The target is a J domain-containing protein from Myxococcota.

Target sequence: MDLEDIERIFEWDALIDQSSYYEILGLLEIADAGAIRKAFHEFAVSFHPDAFPEADEETADALRRVFQRGAEAYRVLARPDSRADYDLALAKGQLRLDSTIAPAPLARNSDIRSLDELCRSPGARRFAKRAEGLITAGDLTGAKRELQMALREDGDNPDLAERLDAIDLALYAMGS

Starting binder: SVEEFLKTPEGKEAFADFAELTKASVAAFVFNPEAVSYERVKRLIALYTLQFQQRLADWERRKRAQ

This is the structural model for those sequences.
Amino acid sequence: MDLEDIERIFEWDALIDQSSYYEILGLLEIADAGAIRKAFHEFAVSFHPDAFPEADEETADALRRVFQRGAEAYRVLARPDSRADYDLALAKGQLRLDSTIAPAPLARNSDIRSLDELCRSPGARRFAKRAEGLITAGDLTGAKRELQMALREDGDNPDLAERLDAIDLALYAMGS
Amino acid sequence: SVEEFLKTPEGKEAFADFAELTKASVAAFVFNPEAVSYERVKRLIALYTLQFQQRLADWERRKRAQ
């Protein structure tokens, strides 16, 4: 085991408590049973305790936490009844099925909001509406350009600027 | 290397998965920020980057063992 393996284990450990079961296994919520099984098989190969027998105590503890969380995720998602229970819990903001903390779910009752509702001027609304379609189509580069134009029309619009920042972060991560 | 990995079918799949998840997370924030906060999107992108890096590391380990 090299230093990069150790660093990745600790990075995973830092993120699992803030991640849904789908996110931990790298799945969309629409994943089918085959995708769930494949994702867990790959996860288990990566994080099985037997893969790192020389790990020191702290690294072994972090690895155990990561692996146990992935196994928990698979145990819940692999069975239709527990997955259905989890999807309801997740809709209420609970990241783990056995969580007793029910966050106030509800500020989240608004489904899909349009970007043009954030705009002040008609010109900005046209650009924002085009950006919506581009985001839905997965064209973040095009959506960035349209939101930049919307911001030029509205000027100081923190809500639009924050959305543009999220798009920029994603483009940077994907190497655009 | 990342360039070598991305030329393989496994690497293409890994990047496609990474890109799909990243785009879905941004869309969720953009259209419903009360359900998916900007801080959460940042954490999700970090997690999906880690998942891509893990698949690269596993591929390189298998390649060295050949």
């Amino acid at each position: 085991m090299d230093l990069e393996d150790i660093e990745r284990i600790f990075e995973w450990d830092a993120l699992i408590d803030q991640s849904s079961y789908y996110e931990i296994l790298g799945l969309l919520e629409i994943a089918d049973a085959g995708a769930i099984r494949k994702a867990f098989h790959e996860f288990a190969v990566s994080f099985h305790p037997d893969a790192f027998p020389e790990a020191d105590e702290e690294t072994a503890d972090a690895l155990r936490r990561v692996f146990q969380r992935g196994a928990e995720a698979y145990r819940v998602l692999a069975r239709p009844d527990s997955r259905a229970d989890y999807d309801l819990a997740l809709a209420k903001g609970q990241l783990r099925l056995d969580s007793t903390i029910a966050p106030a779910p509800l500020a989240r009752n608004s489904d899909i909001r349009s970007l043009d509702e954030l705009c002040r001027s008609p010109g900005a609304r046209r650009f924002a509406k085009r950006a919506e379609g581009l985001i839905t189509a997965g064209d973040l580069t095009g959506a960035k350009r349209e939101l930049q134009m919307a911001l030029r029309e509205d000027g100081d619009n923190p809500d639009l600027a924050e959305r543009l920042d999220a798009i920029d972060l994603a483009l940077y991560a994907m190497g655009s | 290397s990342v360039e070598e990995f991305l030329k393989t079918p496994e690497g293409k799949e890994a990047f496609a998965d990474f890109a799909e998840l990243t785009k879905a997370s941004v869309a969720a924030f953009v259209f419903n920020p009360e359900a998916v906060s900007y801080e959460r999107v940042k954490r999700l992108i970090a997690l999906y980057t880690l998942q891509f890096q893990q698949r690269l590391a596993d591929w390189e380990r298998r390649k060295r063992a050949q």

All structures and binding effects here are computed predictions, and none has been measured.

Q: What does E20→R/T22→V do in the binder's second helix?

A: The modelled interface is essentially unchanged, so the starting design remains the current lead. Position 20 rests against target L28 with either charge, and valine meets target A170 and M174 as threonine did. These contacts seem to need only nonpolar surface.

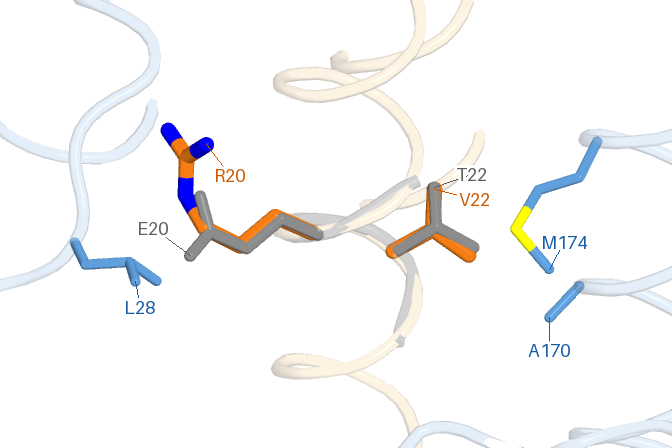
E20→R/T22→V beside target L28, A170 and M174, with old side chains gray, new ones orange and target residues blue. Dashes in these pictures mark polar contacts in a single prediction; a bond that most other predictions lack is treated as absent in the text.

Q: How does L47→I, in the third helix, fare?

A: The modelled interface deteriorates. Isoleucine keeps leucine's contacts with target W12 and L15 but loses E23. Branching closer to the backbone may fit less well in this design.

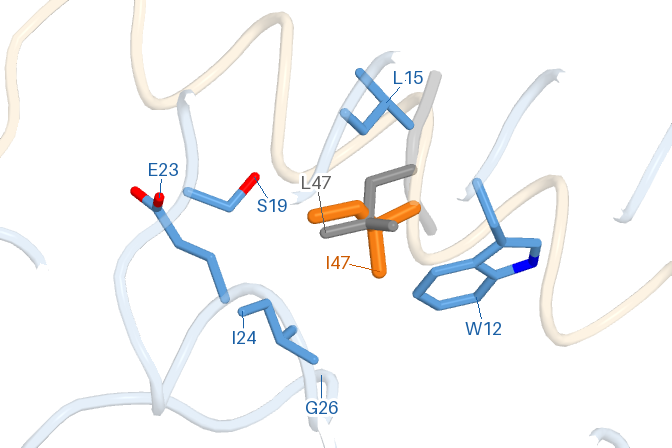
L47→I with target W12, L15 and E23.

Q: What follows from V30→Y/Y38→R, in the second and third helices?

A: This mutant's modelled interface deteriorates. V30 sat among target L115, I135 and R163, with a backbone hydrogen bond to R163; tyrosine, perhaps too bulky, keeps only I135. R38 trades packing against target E162, D165 and A166 for a salt bridge to D165. Binder K23 also loses contacts, and either replacement could be responsible.

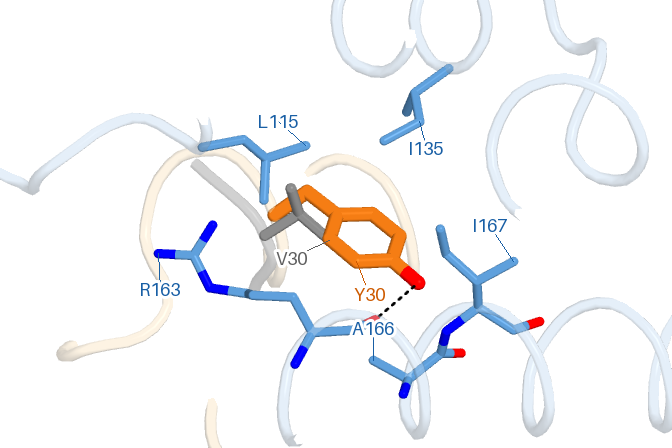
V30→Y with target L115, I135 and R163.

Q: And A24→E, in the second helix?

A: The modelled interface deteriorates. Glutamate presses against target L28, which alanine only grazed, while binder L21 loses target L27. A charge beside this hydrophobic loop may cost more than the added contact provides.

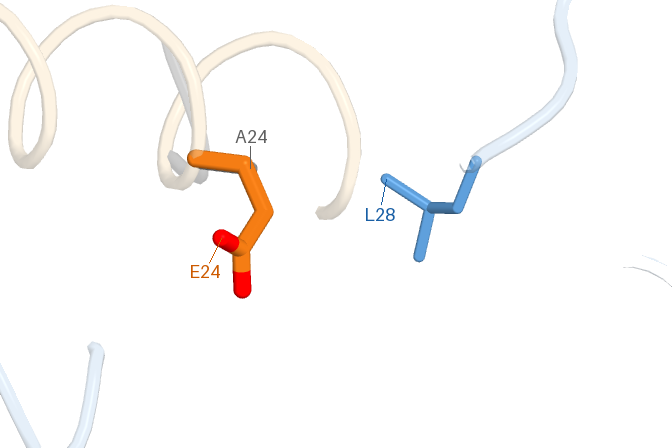
A24→E beside target L28.

Q: What about A35→I/Y38→S, in the loop and third helix?

A: Together they make the modelled interface deteriorate. A35 brushed target R108, whereas isoleucine finds no lasting partner. Serine hydrogen-bonds to target E162 but gives up tyrosine's contacts with D165 and A166, and binder V30 and F31 lose backbone hydrogen bonds. Removing the ring is one plausible cause.

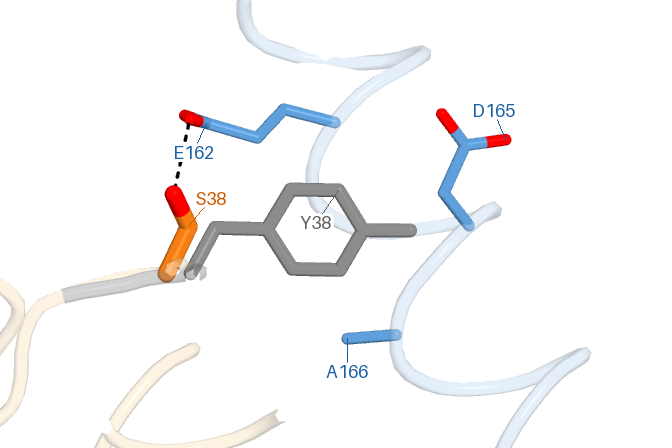
Y38→S with target E162, D165 and A166.

Q: What is the effect of E34→H in the loop?

A: The modelled interface holds steady, and the replacement is not kept. Glutamate skimmed target A107 and R108, while histidine lies against A107 and S110. Binder V30 loses its backbone bond to target R163, possibly offsetting the gain.

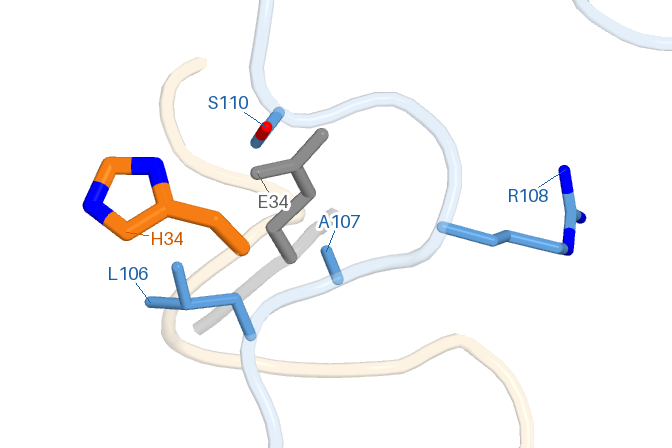
E34→H near target A107, R108 and S110.

Q: How does F31→L/Q51→H, in the second and third helices, compare?

A: The modelled interface improves, and this mutant becomes the current lead. Leucine retains target E132 and I135 but loses I112 and a backbone bond to R113. Histidine preserves glutamine's contact with target W12 and its hydrogen bonds to the E23 and I24 backbone. It also reaches L25 and G26, bonding to the latter's backbone. That richer network may explain the gain, though the replacements are not separated.

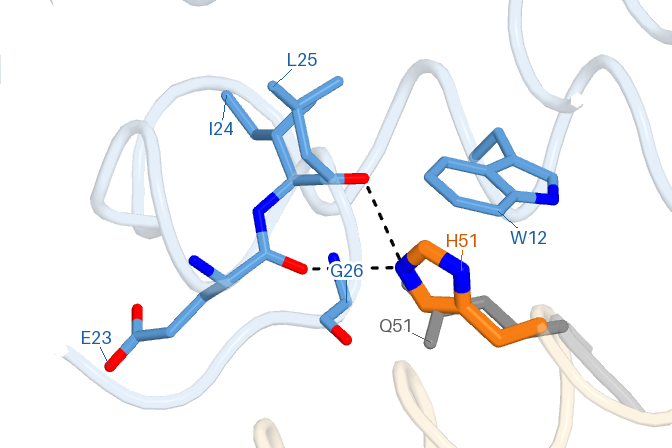
Q51→H with target W12 and E23 through G26.

Q: What happens with H51→N at the same position?

A: The modelled interface deteriorates sharply. Asparagine loses all of histidine's hydrogen bonds and is left just grazing target W12. Glutamine and histidine both reach the target backbone, so asparagine is probably too short.

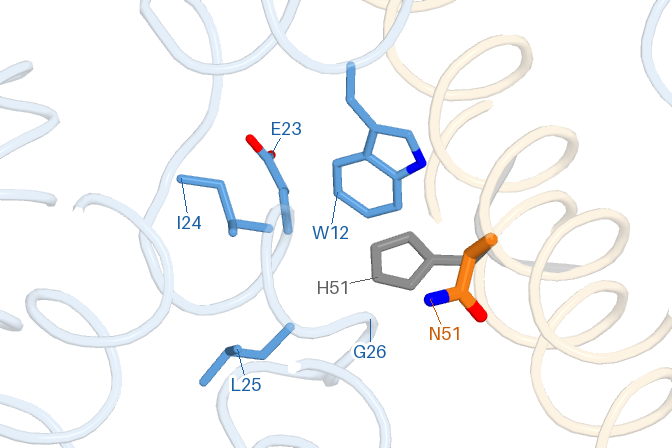
H51→N with target W12 and E23 through G26.

Q: What comes of F15→I/A19→L in the second helix?

A: Little changes in the modelled interface, so the current lead stands. Isoleucine loses phenylalanine's contact with target M174, while leucine settles against that methionine, which alanine had scarcely reached. One hydrophobic contact apparently substitutes for the other.

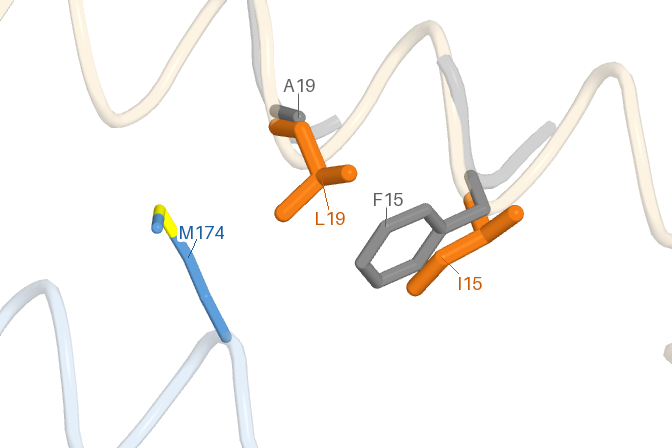
F15→I/A19→L around target M174.

Q: And A46→M, in the third helix?

A: The modelled interface stays level, and alanine is retained. Despite its length, methionine only brushes target L15, just as alanine did. The extra hydrophobic bulk seems to have nothing to fill.

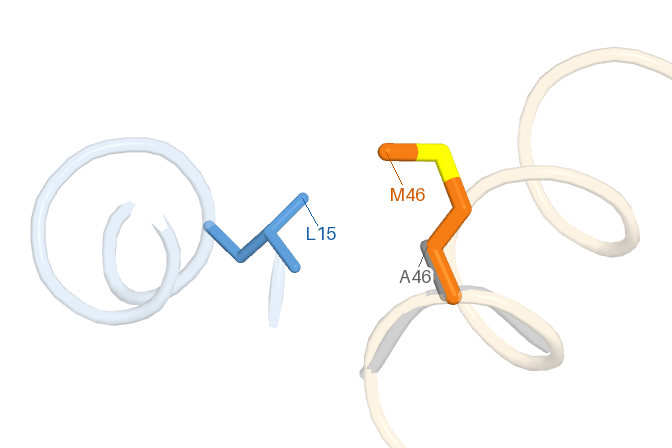
A46→M beside target L15.

Q: How does Y38→K/L47→I, both in the third helix, fare?

A: Here the modelled interface deteriorates. Lysine keeps target E162 and forms a salt bridge with D165, but loses A166. Isoleucine touches target W12, L15 and E23, as leucine did. Every mutant lacking Y38 has done worse, suggesting that the ring matters, although each carries a second replacement.

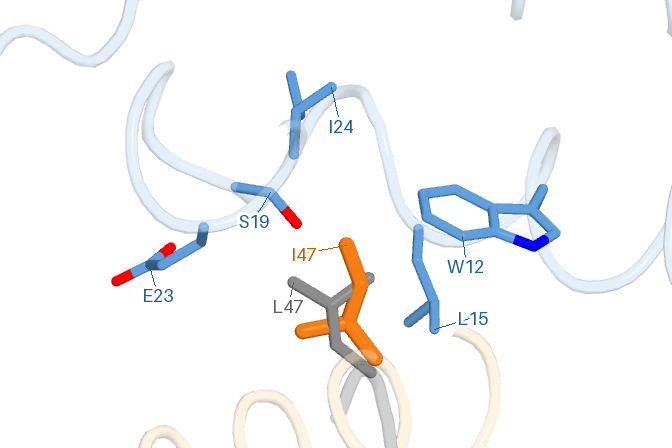
L47→I with target W12, L15 and E23.

Q: What does L44→Q do in the third helix?

A: The modelled interface improves, making this the current lead. Leucine merely lay against target E23, whereas glutamine keeps that contact and adds a hydrogen bond. An amide likely suits the acidic neighbour better than a hydrocarbon does. Binder Y38 also regains contact with target D165.

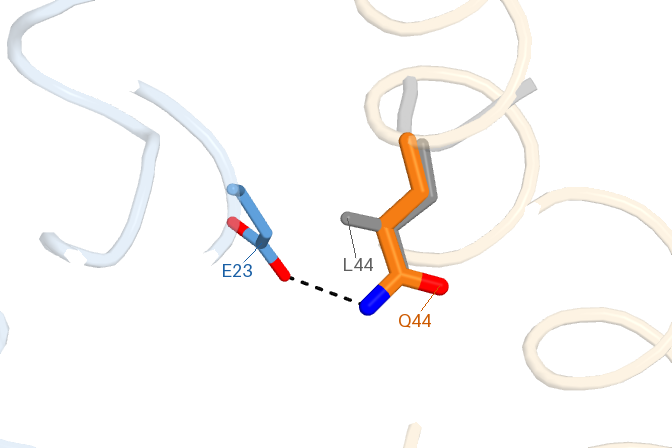
L44→Q beside target E23.

Q: What about L31→R in the second helix?

A: There is no real change in the modelled interface, and leucine stays. Arginine leaves target E132 and I135 and only skims I112 and R113, while binder V30 loses target I167. The contacts do not explain why these losses cost so little.

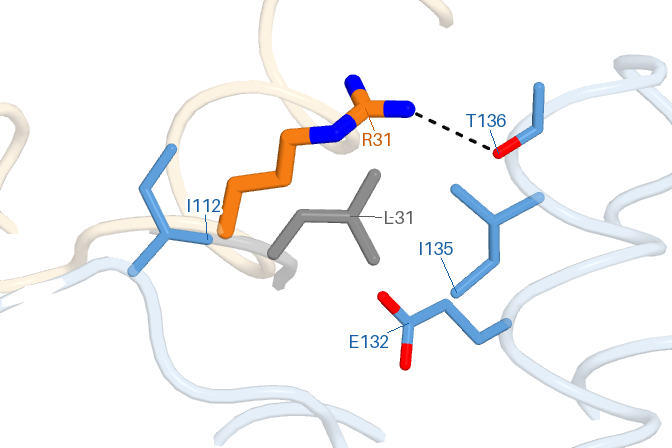
L31→R among target I112, E132 and I135.

Q: What is the effect of E34→Q in the loop?

A: The modelled interface remains much the same, and the mutant is set aside. Glutamate lightly touched target A107, R108 and N109. Glutamine contacts A107 and S110 and hydrogen-bonds to R113 and the S110 backbone. Such bonds on a probably exposed loop may merely replace bonds to water.

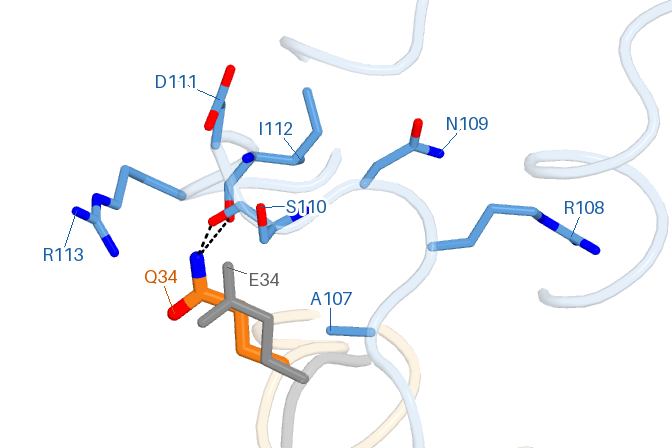
E34→Q near target A107, S110 and R113.

Q: What follows from F29→P in the second helix?

A: The modelled interface deteriorates. Phenylalanine lay across target E162, R163 and A166, and proline holds none of them. The binder also moves, with its F15 and F18 leaving target M174. Proline lacks both the aromatic ring and a backbone NH, so it probably harms packing and helix geometry together.

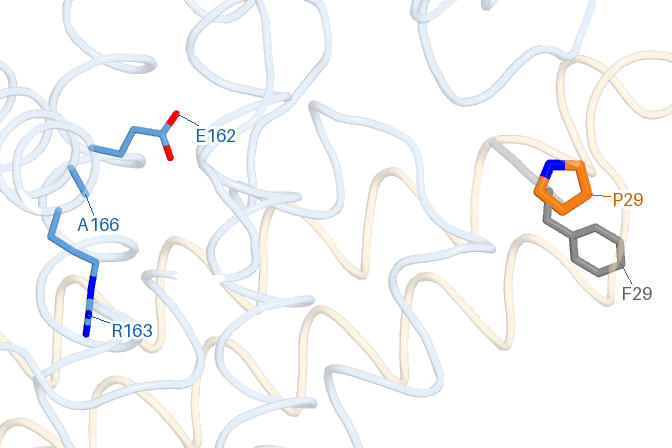
F29→P with target E162, R163 and A166.

Q: How does E34→A/L47→I, in the loop and third helix, compare?

A: With this pair the modelled interface improves, and it becomes the current lead. Alanine exchanges glutamate's glancing contacts for target S110, and neighbouring binder P33 settles against target I112, S114 and L118. Isoleucine keeps target W12, L15 and E23 and adds I24. L47→I appeared in poorer mutants earlier, so the gain may come from the loop, or isoleucine may fit better in this background.

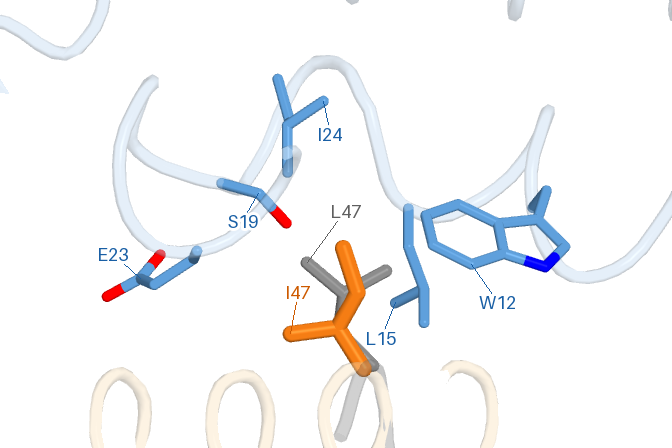
L47→I with target W12, L15, E23 and I24.

Q: And V36→D/L50→R, in the loop and third helix?

A: The modelled interface deteriorates. V36 had no steady partner, and aspartate only brushes target R108. Arginine keeps leucine's contacts with target E11 and W12 and adds a salt bridge to E11. However, binder Q54 loses its packing with target R8 and its hydrogen bond to W12, which may outweigh the new bridge.

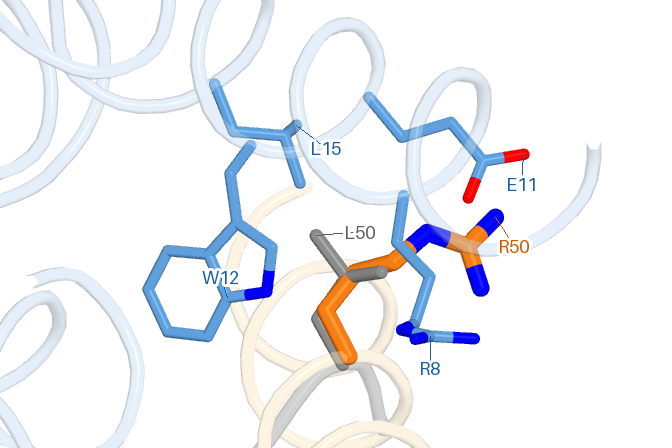
L50→R with target R8, E11 and W12.

The best design overall carries F31→L/E34→A/L44→Q/L47→I/Q51→H, and its modelled interface improves greatly on the starting one.

Final binder: SVEEFLKTPEGKEAFADFAELTKASVAAFVLNPAAVSYERVKRQIAIYTLHFQQRLADWERRKRAQ

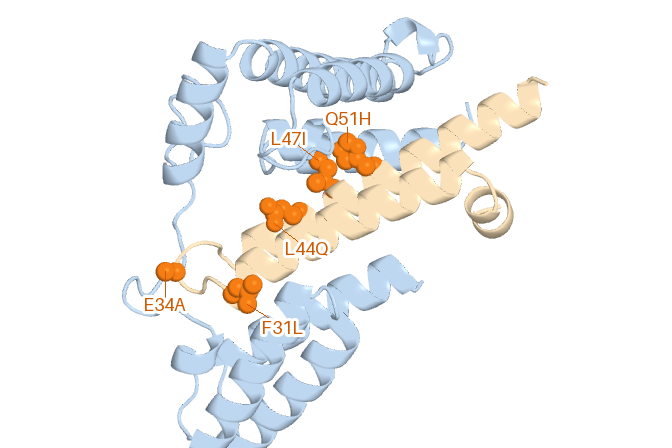
The final complex, with the target pale blue, the binder pale orange and the side chains that differ from the start as orange spheres.

For this target, the predictions favor a binder whose third helix combines hydrogen bonding with hydrophobic packing. Position 51 needs a polar side chain long enough to reach the target backbone from E23 to G26, as histidine does. Position 44 prefers glutamine to leucine beside target E23. Aliphatic residues at 47 and 50 cover target W12, with the choice of leucine or isoleucine at 47 depending on context.

On the second helix, the predictions favor F29 against target E162, R163 and A166, a compact V30 near target L115, and hydrophobic cover for target M174. Nearby, binder Y38 appears worth keeping, and alanine at 34 accompanies closer packing of binder P33. Binder positions 20, 22, 31 and 46 tolerate the replacements tried.

The predictions argue against asparagine at 51, proline at 29 and glutamate at 24. They also caution against giving up established packing for a salt bridge, since the mutants that gain one at 38 or 50 all fare worse.